User: The target is DUF6484 domain-containing protein: MKVGDAAEAAVGGGTEETAAGDPPCTLQEVRRSRAAPGPDRSGITVGDLVALKDGGQTPLVRFPGQQGTAAVPARTTVDLHGAHIGRPVVLMFEGGDAARPLVMGVIREGDGWPLERPPGQVEVEADGERLVVSAREQLVLRCGKASITLTRAGKVIIRGEYLLSRSAGVNRIKGGSVQIN

The starting antibody Fv is: VH: EVQLVESGPALVKPTQTLTLTCSFSGFSLSNRFRGVSWIRQPPGKALEWLALISHLGYNTYITYSSSLKTRLTISKDTSKSQVVLTMTNMDPVDTATYYCARNRFGIVGVGHAIDLWGRGTLVTVSS VL: QPVLTQPPSASGTPGQRVTISCSGSSSNIGSNSVSWYQQVPGTAPKLLIYGNNNRPSGVPDRFSGSKSATSASLAISGLQSEDEADYYCAAEDRSYGSADVFGGGTKLTVL

Predicted starting complex, target first:
């Protein structure tokens, strides 16, 4: 199996596994009479990311043709987090072993390929011990009905169904005027 | 209330195709740790598992009893919260109570089980 | 023919401890966890034990399960008259993919 450019010959199909006669190359002890392992997995499979365990370090996957119904622990080459749970994942199998899935990626869903739009909606700039977030016209932090908006004109607007400002020390509000009610 | 209810014909003639519907409520097949099985029990005899279906976003996962798989088809209708089993070429030996039931899945090496059963529907195969 | 072997019957008197065995093979009990089901005559089965030894909510603690090698056991302590039922063990069988296999059932008589 090789990652190939279009200039290479097509990669041949996976390993053959069939009931087509038993080849004599099976050793005579025929320890092959033991329970057969699961199907040989030499290509890619699209499975489902079911959960993350061990603080997010161990993905649990299901995939077509797996042995049993339980979610199988996998290794991963990509960062996975809670938003990826329930998403289709590209799987390969270490040594073709269906018990050793390897998550190669998360299949992207639909909306908004970033490269089809101008970049730079929000730039994050870290400078050692600080984070700077800036936008040309407006910065909005939103969660449902709650938001904090900064505008180019210098407005800071805080909206929500419920607003609490609490400090252990002084809570200062200063301005040219302060209107309450 | 979490429940499953089987429906279908009480009587089927030999060679006909049986269609059973499992209607469930109080849970969803979109839960990554749930599925629906069909199990049958001939009068006075042991339980026999038939088929399992589950669905996780991208894939639908289906498993059949190996001895009966050429006769079984299981499908789901997510919009109706239903699972349908068809079984072809019915024979009097297929007379049984048919249950639909919910599977709870675990991790490899951790228990999974059938944690909720419907009340069952008796199907008699007779001419 | 059930894949898992259970005694066809068992009995005990109220207050006693009764044990029901379930014998399998390396492809089922030896590789996978065991569940137990109670079936009162005329009713659907009900889950008693999953994951070899875990009780779901609502199952009295006098029911317990264990597994050793390719065998499993259901124990009922403090036997009560309402425990009279059929009892089934089950496990996934590796030879059948993800198929569950059941024991033949044990009819428990309380007397």

Expert: None of these binders has been made or assayed, so all structures and outcomes are predictions.

User: Numbering runs sequentially along each chain; H: marks heavy, L: light, and target residues are unprefixed. What about H: R to L at position 32, Y to H at 58 and H to Q at 112?

Expert: H:R32 hydrogen-bonds to V50's backbone, H:Y58 rests against V46 and P88, and H:H112 hydrogen-bonds to T69. The mutant scores below the starting design, which remains the reference. No reliable pose emerges, so the cause is unclear.

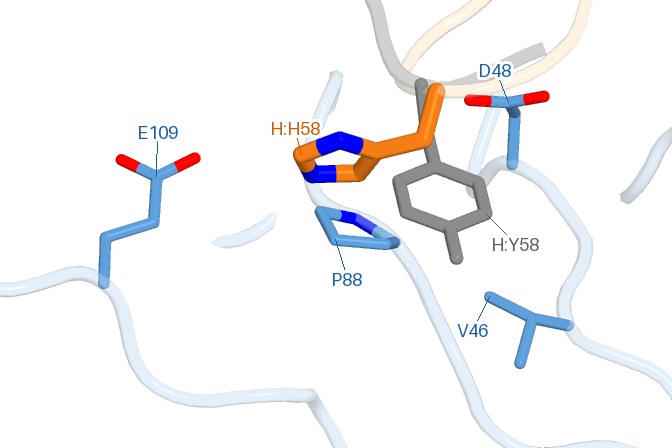
H: Y to H at position 58 near target V46, D48 and P88, with old side chains gray, new ones orange and target residues blue. These views use one predicted model apiece and draw its polar contacts as dashes; only those that persist from model to model count as bonds in the text.

User: And H: L to I at position 52, S to D at 54 and Y to R at 61?

Expert: H:L52 grazes T69 and H:S54 grazes R62, while H:Y61 hydrogen-bonds to D48 and the R62–F63 backbone and lies against R62, F63 and P64. The predicted effect is strongly negative. The pose is uncertain, but arginine plausibly cannot replace that ring beside positively charged R62.

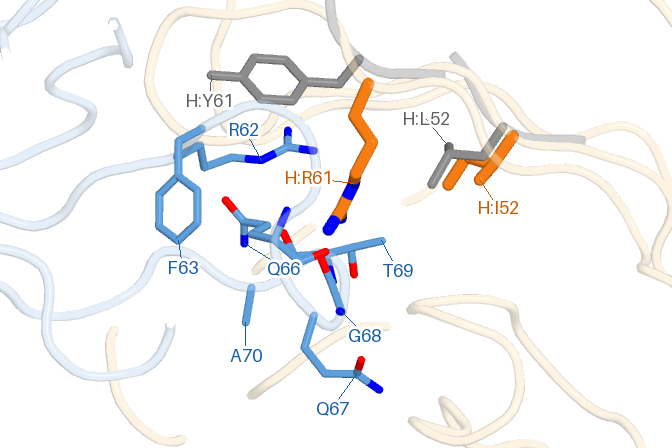
The H:61 and H:52 replacements near target R62, F63 and T69.

User: Next, H: L to G at position 56 and F to L at 105, with L: S to R at 95?

Expert: H:L56 presses on D48 and R62, H:F105 on T69, and L:S95 has no stable contact. This mutant scores far above the reference and replaces it. In a different pose, H:G56 skims D48 through V50 and G86, H:L105 retains T69, and L:R95 stays free. Removing bulk beside charged residues may let the loop settle, though no replacement is isolated.

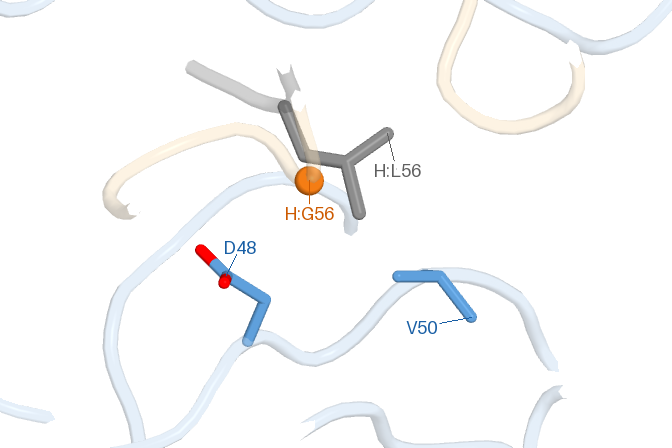
H: L to G at position 56 near target D48 and V50.

User: What about H: L to Y at position 52, with L: N to W at 32 and G to K at 51?

Expert: Only H:L52 reaches the target, brushing T69. The predicted effect is negative. H:Y52 hydrogen-bonds to R62 and meets T69, L:W32 covers Q67 and G68, and L:K51 grazes E8. Added contacts don't explain the decline; the larger residues may force the changed pose.

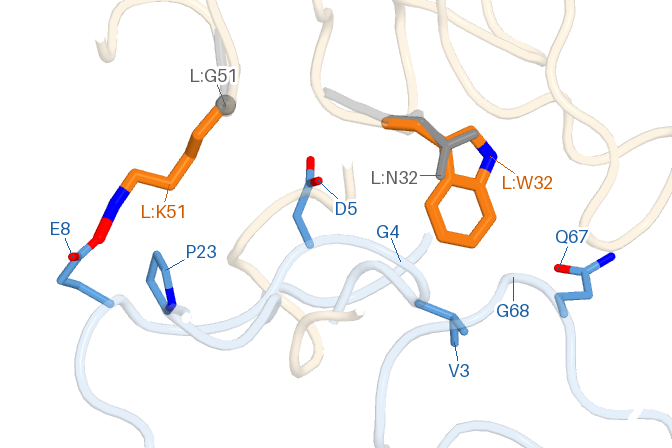
The L:32 and L:51 replacements near target E8, Q67 and G68.

User: Consider H: R to Y at position 32 and G to F at 56, with L: R to S at 94.

Expert: H:R32 bonds to V50's backbone, H:G56 skims the D48 strand, and L:R94 brushes Q67. The mutant falls far below the reference. H:Y32 contacts V50 and R62 and bonds to A71's backbone, H:F56 presses on D48, V50 and G86, and L:S94 still brushes Q67. The pose changes, perhaps because the rings crowd V50.

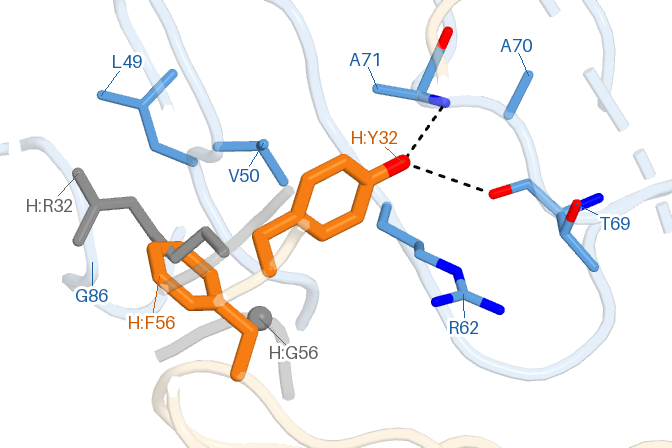
The H:32 and H:56 replacements near target V50, R62, A71 and G86.

User: And H: D to E at position 115, with L: S to D at 33 and R to Q at 94?

Expert: Of these, just L:R94 touches the target, lightly, at Q67. The predicted effect is neutral, so the reference stays. Despite a different pose, L:Q94 likewise brushes Q67 and the others remain free, suggesting little depends on these replacements.

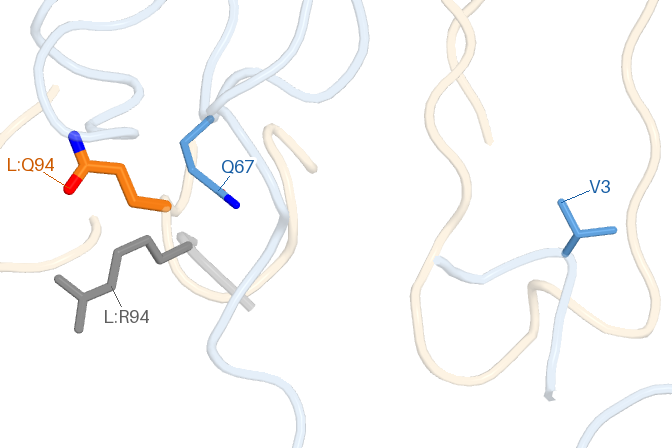
L: R to Q at position 94 near target V3 and Q67.

User: How about H: S to R at position 30, G to L at 56 and R to P at 104?

Expert: H:S30 lacks a lasting contact, H:G56 skims the D48 strand, and H:R104 grazes A9, V11 and G12. The mutant scores far below the reference, without a dependable pose. Bulk at H:56 is again suspect, although proline could also distort CDR-H3.

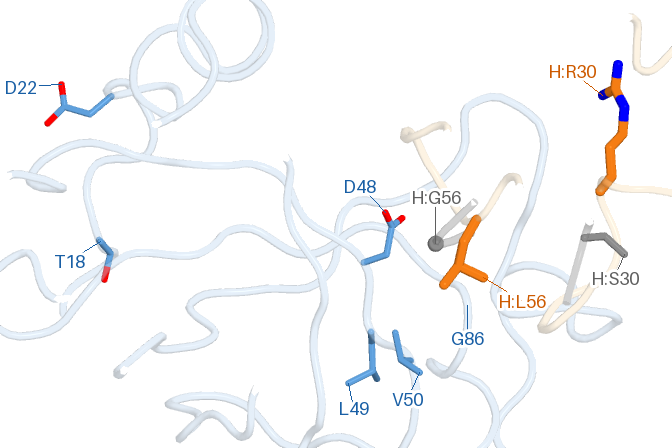
The H:56 and H:30 replacements near target D48, V50 and G86.

User: What of L: S to G at position 31, Y to G at 50 and E to F at 92?

Expert: Only L:E92 engages the target, hydrogen-bonding to T69. Here the predicted effect is negative. In a changed pose, L:F92 merely grazes T69 and neither glycine makes contact. Phenylalanine cannot accept that bond, a likely cost, and the glycines may loosen the light chain.

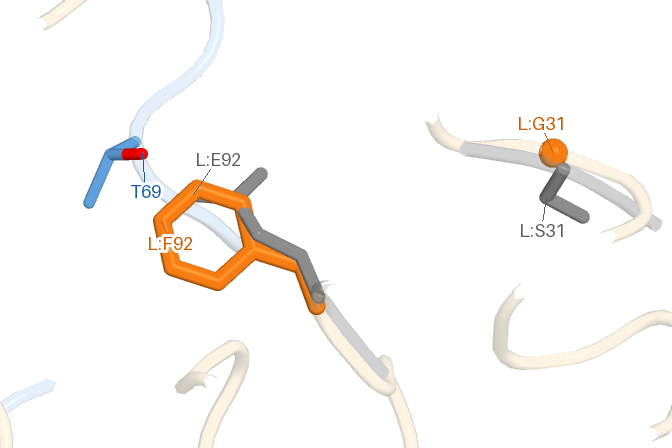
The L:92 and L:31 replacements, with target T69.

User: Next, H: I to F at position 107, V to W at 110 and H to A at 112?

Expert: H:I107 sits against L60 and A71, H:V110 is free, and H:H112 hydrogen-bonds to T69. The mutant scores level with the reference and is not kept. H:F107 keeps those hydrophobic contacts, H:W110 brushes A70, and H:A112 loses T69, so the histidine's bond seems dispensable.

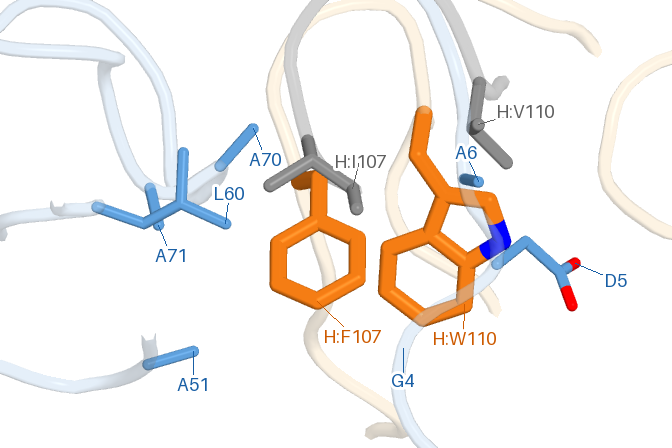
The H:107 and H:110 replacements near target L60, A70 and A71.

User: And H: R to M at position 32, R to I at 104 and V to E at 108?

Expert: H:R32 bonds to V50's backbone and rests on V50 and G86, H:R104 grazes A9, V11 and G12, and H:V108 pairs backbones with A71 and touches P73. The predicted effect is neutral, leaving the reference unchanged. H:M32 keeps the packing without the bond, H:I104 loses contact, and H:E108 retains only A71. A long, flexible side chain may suffice at H:32.

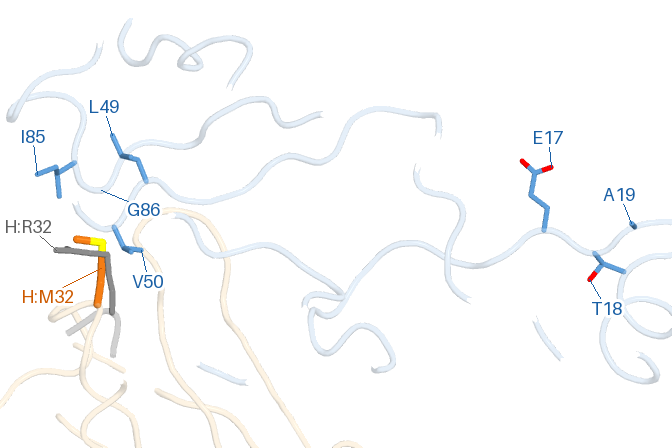
H: R to M at position 32 near target V50, I85 and G86.

User: What about H: V to E at position 108 and H to S at 112, with L: G to N at 97?

Expert: H:V108 meets A71 and P73, H:H112 bonds to T69, and L:G97 grazes G68. Scoring above the reference, this mutant takes its place. H:E108 keeps both partners and adds a salt bridge to K53, H:S112 only brushes T69, and L:N97 skims Q66 and Q67. The charge pairing may help, though the previous mutant has this glutamate without bridge or gain.

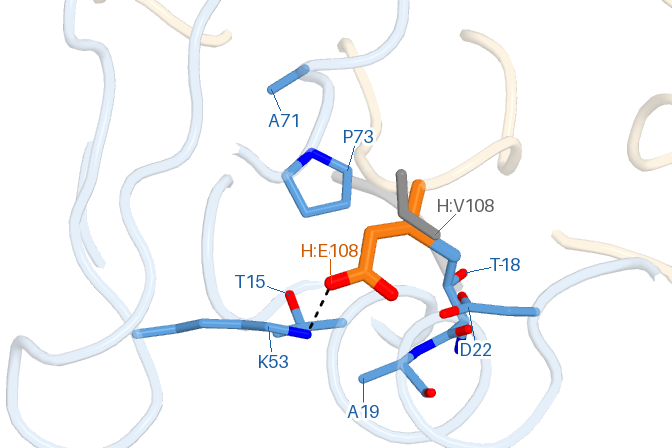
H: V to E at position 108 near target K53, A71 and P73.

User: Then H: Y to W at position 61, I to L at 107 and V to N at 110?

Expert: H:Y61 bonds to D48 and lies along R62 through P64, H:I107 contacts L60 and A71, and H:V110 grazes T18 and A70. The predicted effect is sharply negative, and no trustworthy pose appears. Tryptophan is bulkier and lacks tyrosine's hydroxyl, so it probably fits poorly.

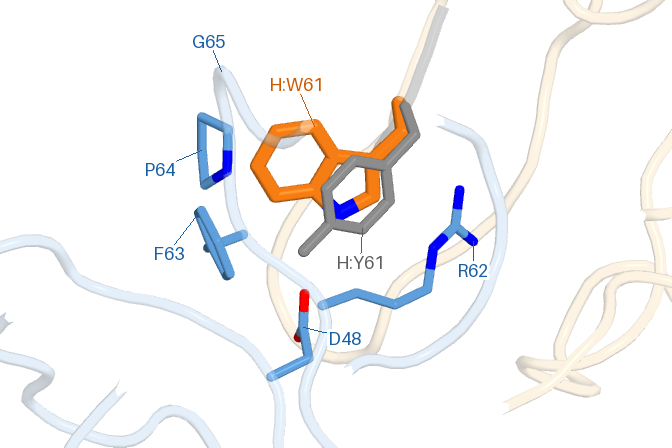
H: Y to W at position 61 near target D48 and R62 through P64.

User: How about H: R to T at position 104, G to R at 106 and V to N at 110?

Expert: H:R104 is now free, H:G106 pairs backbones with A71, and H:V110 grazes T18 and A70. This scores below the reference. H:T104 stays free, H:R106 and H:N110 just brush A70, and the backbone bond disappears, perhaps because it needs glycine's flexibility.

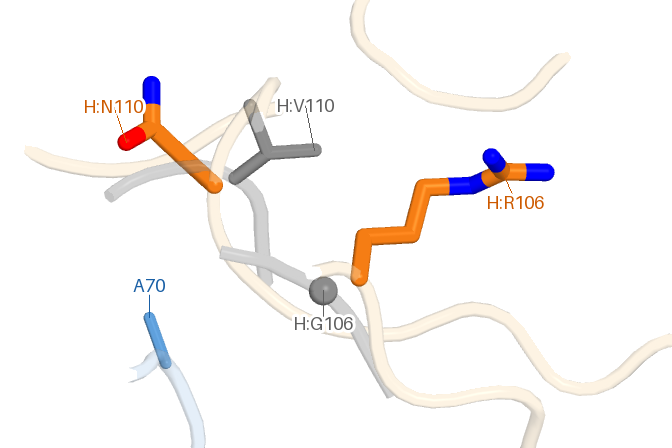
The H:106 and H:110 replacements near target A70.

User: And H: N to D at position 31, with L: R to L at 94 and D to L at 100?

Expert: Only L:R94 makes contact, lightly, with Q67. The predicted effect is positive, and the mutant becomes the reference. L:L94 settles against Q67 while the others stay free. As the pose shifts, H:F33 regains A71, but H:I107's packing and the K53 salt bridge vanish. Leucine may suit glutamine's nonpolar stem, although credit is uncertain.

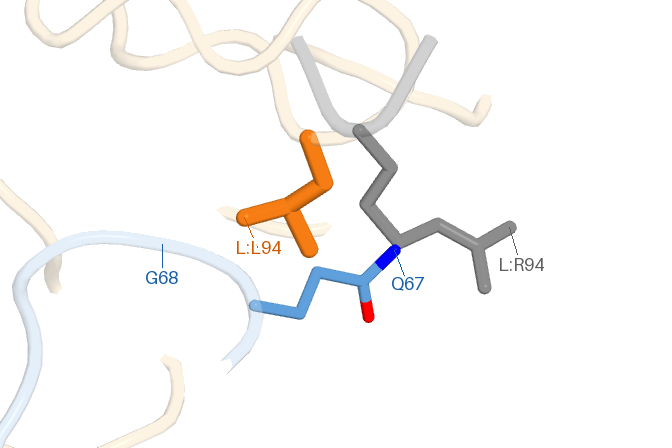
L: R to L at position 94 near target Q67 and G68.

User: Which design is best overall, and what does this target want?

Expert: That last mutant, predicted to score far above the start: VH: EVQLVESGPALVKPTQTLTLTCSFSGFSLSDRFRGVSWIRQPPGKALEWLALISHGGYNTYITYSSSLKTRLTISKDTSKSQVVLTMTNMDPVDTATYYCARNRLGIEGVGSAIDLWGRGTLVTVSS VL: QPVLTQPPSASGTPGQRVTISCSGSSSNIGSNSVSWYQQVPGTAPKLLIYGNNNRPSGVPDRFSGSKSATSASLAISGLQSEDEADYYCAAEDLRYNSALVFGGGTKLTVL

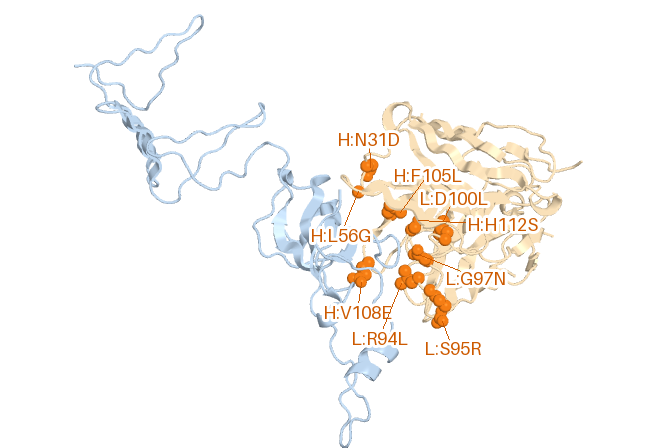
The final complex, target pale blue and binder pale orange, with changed side chains as orange spheres.

The predictions favor H:Y58, polar H:N59 and especially H:Y61 across target V46, D48 and R62 through P64, with glycine at H:56. They favor a long, flexible H:32 and aromatic H:F33 over V50, glycine at H:106 and the H:108 backbone pairing with A71, a hydrogen-bond acceptor at L:92 for T69, and possibly leucine at L:94 against Q67. Since replacements come in groups, these preferences are inferred. The predictions argue against bulk at H:56 or H:106, arginine or tryptophan at H:61, and phenylalanine at L:92.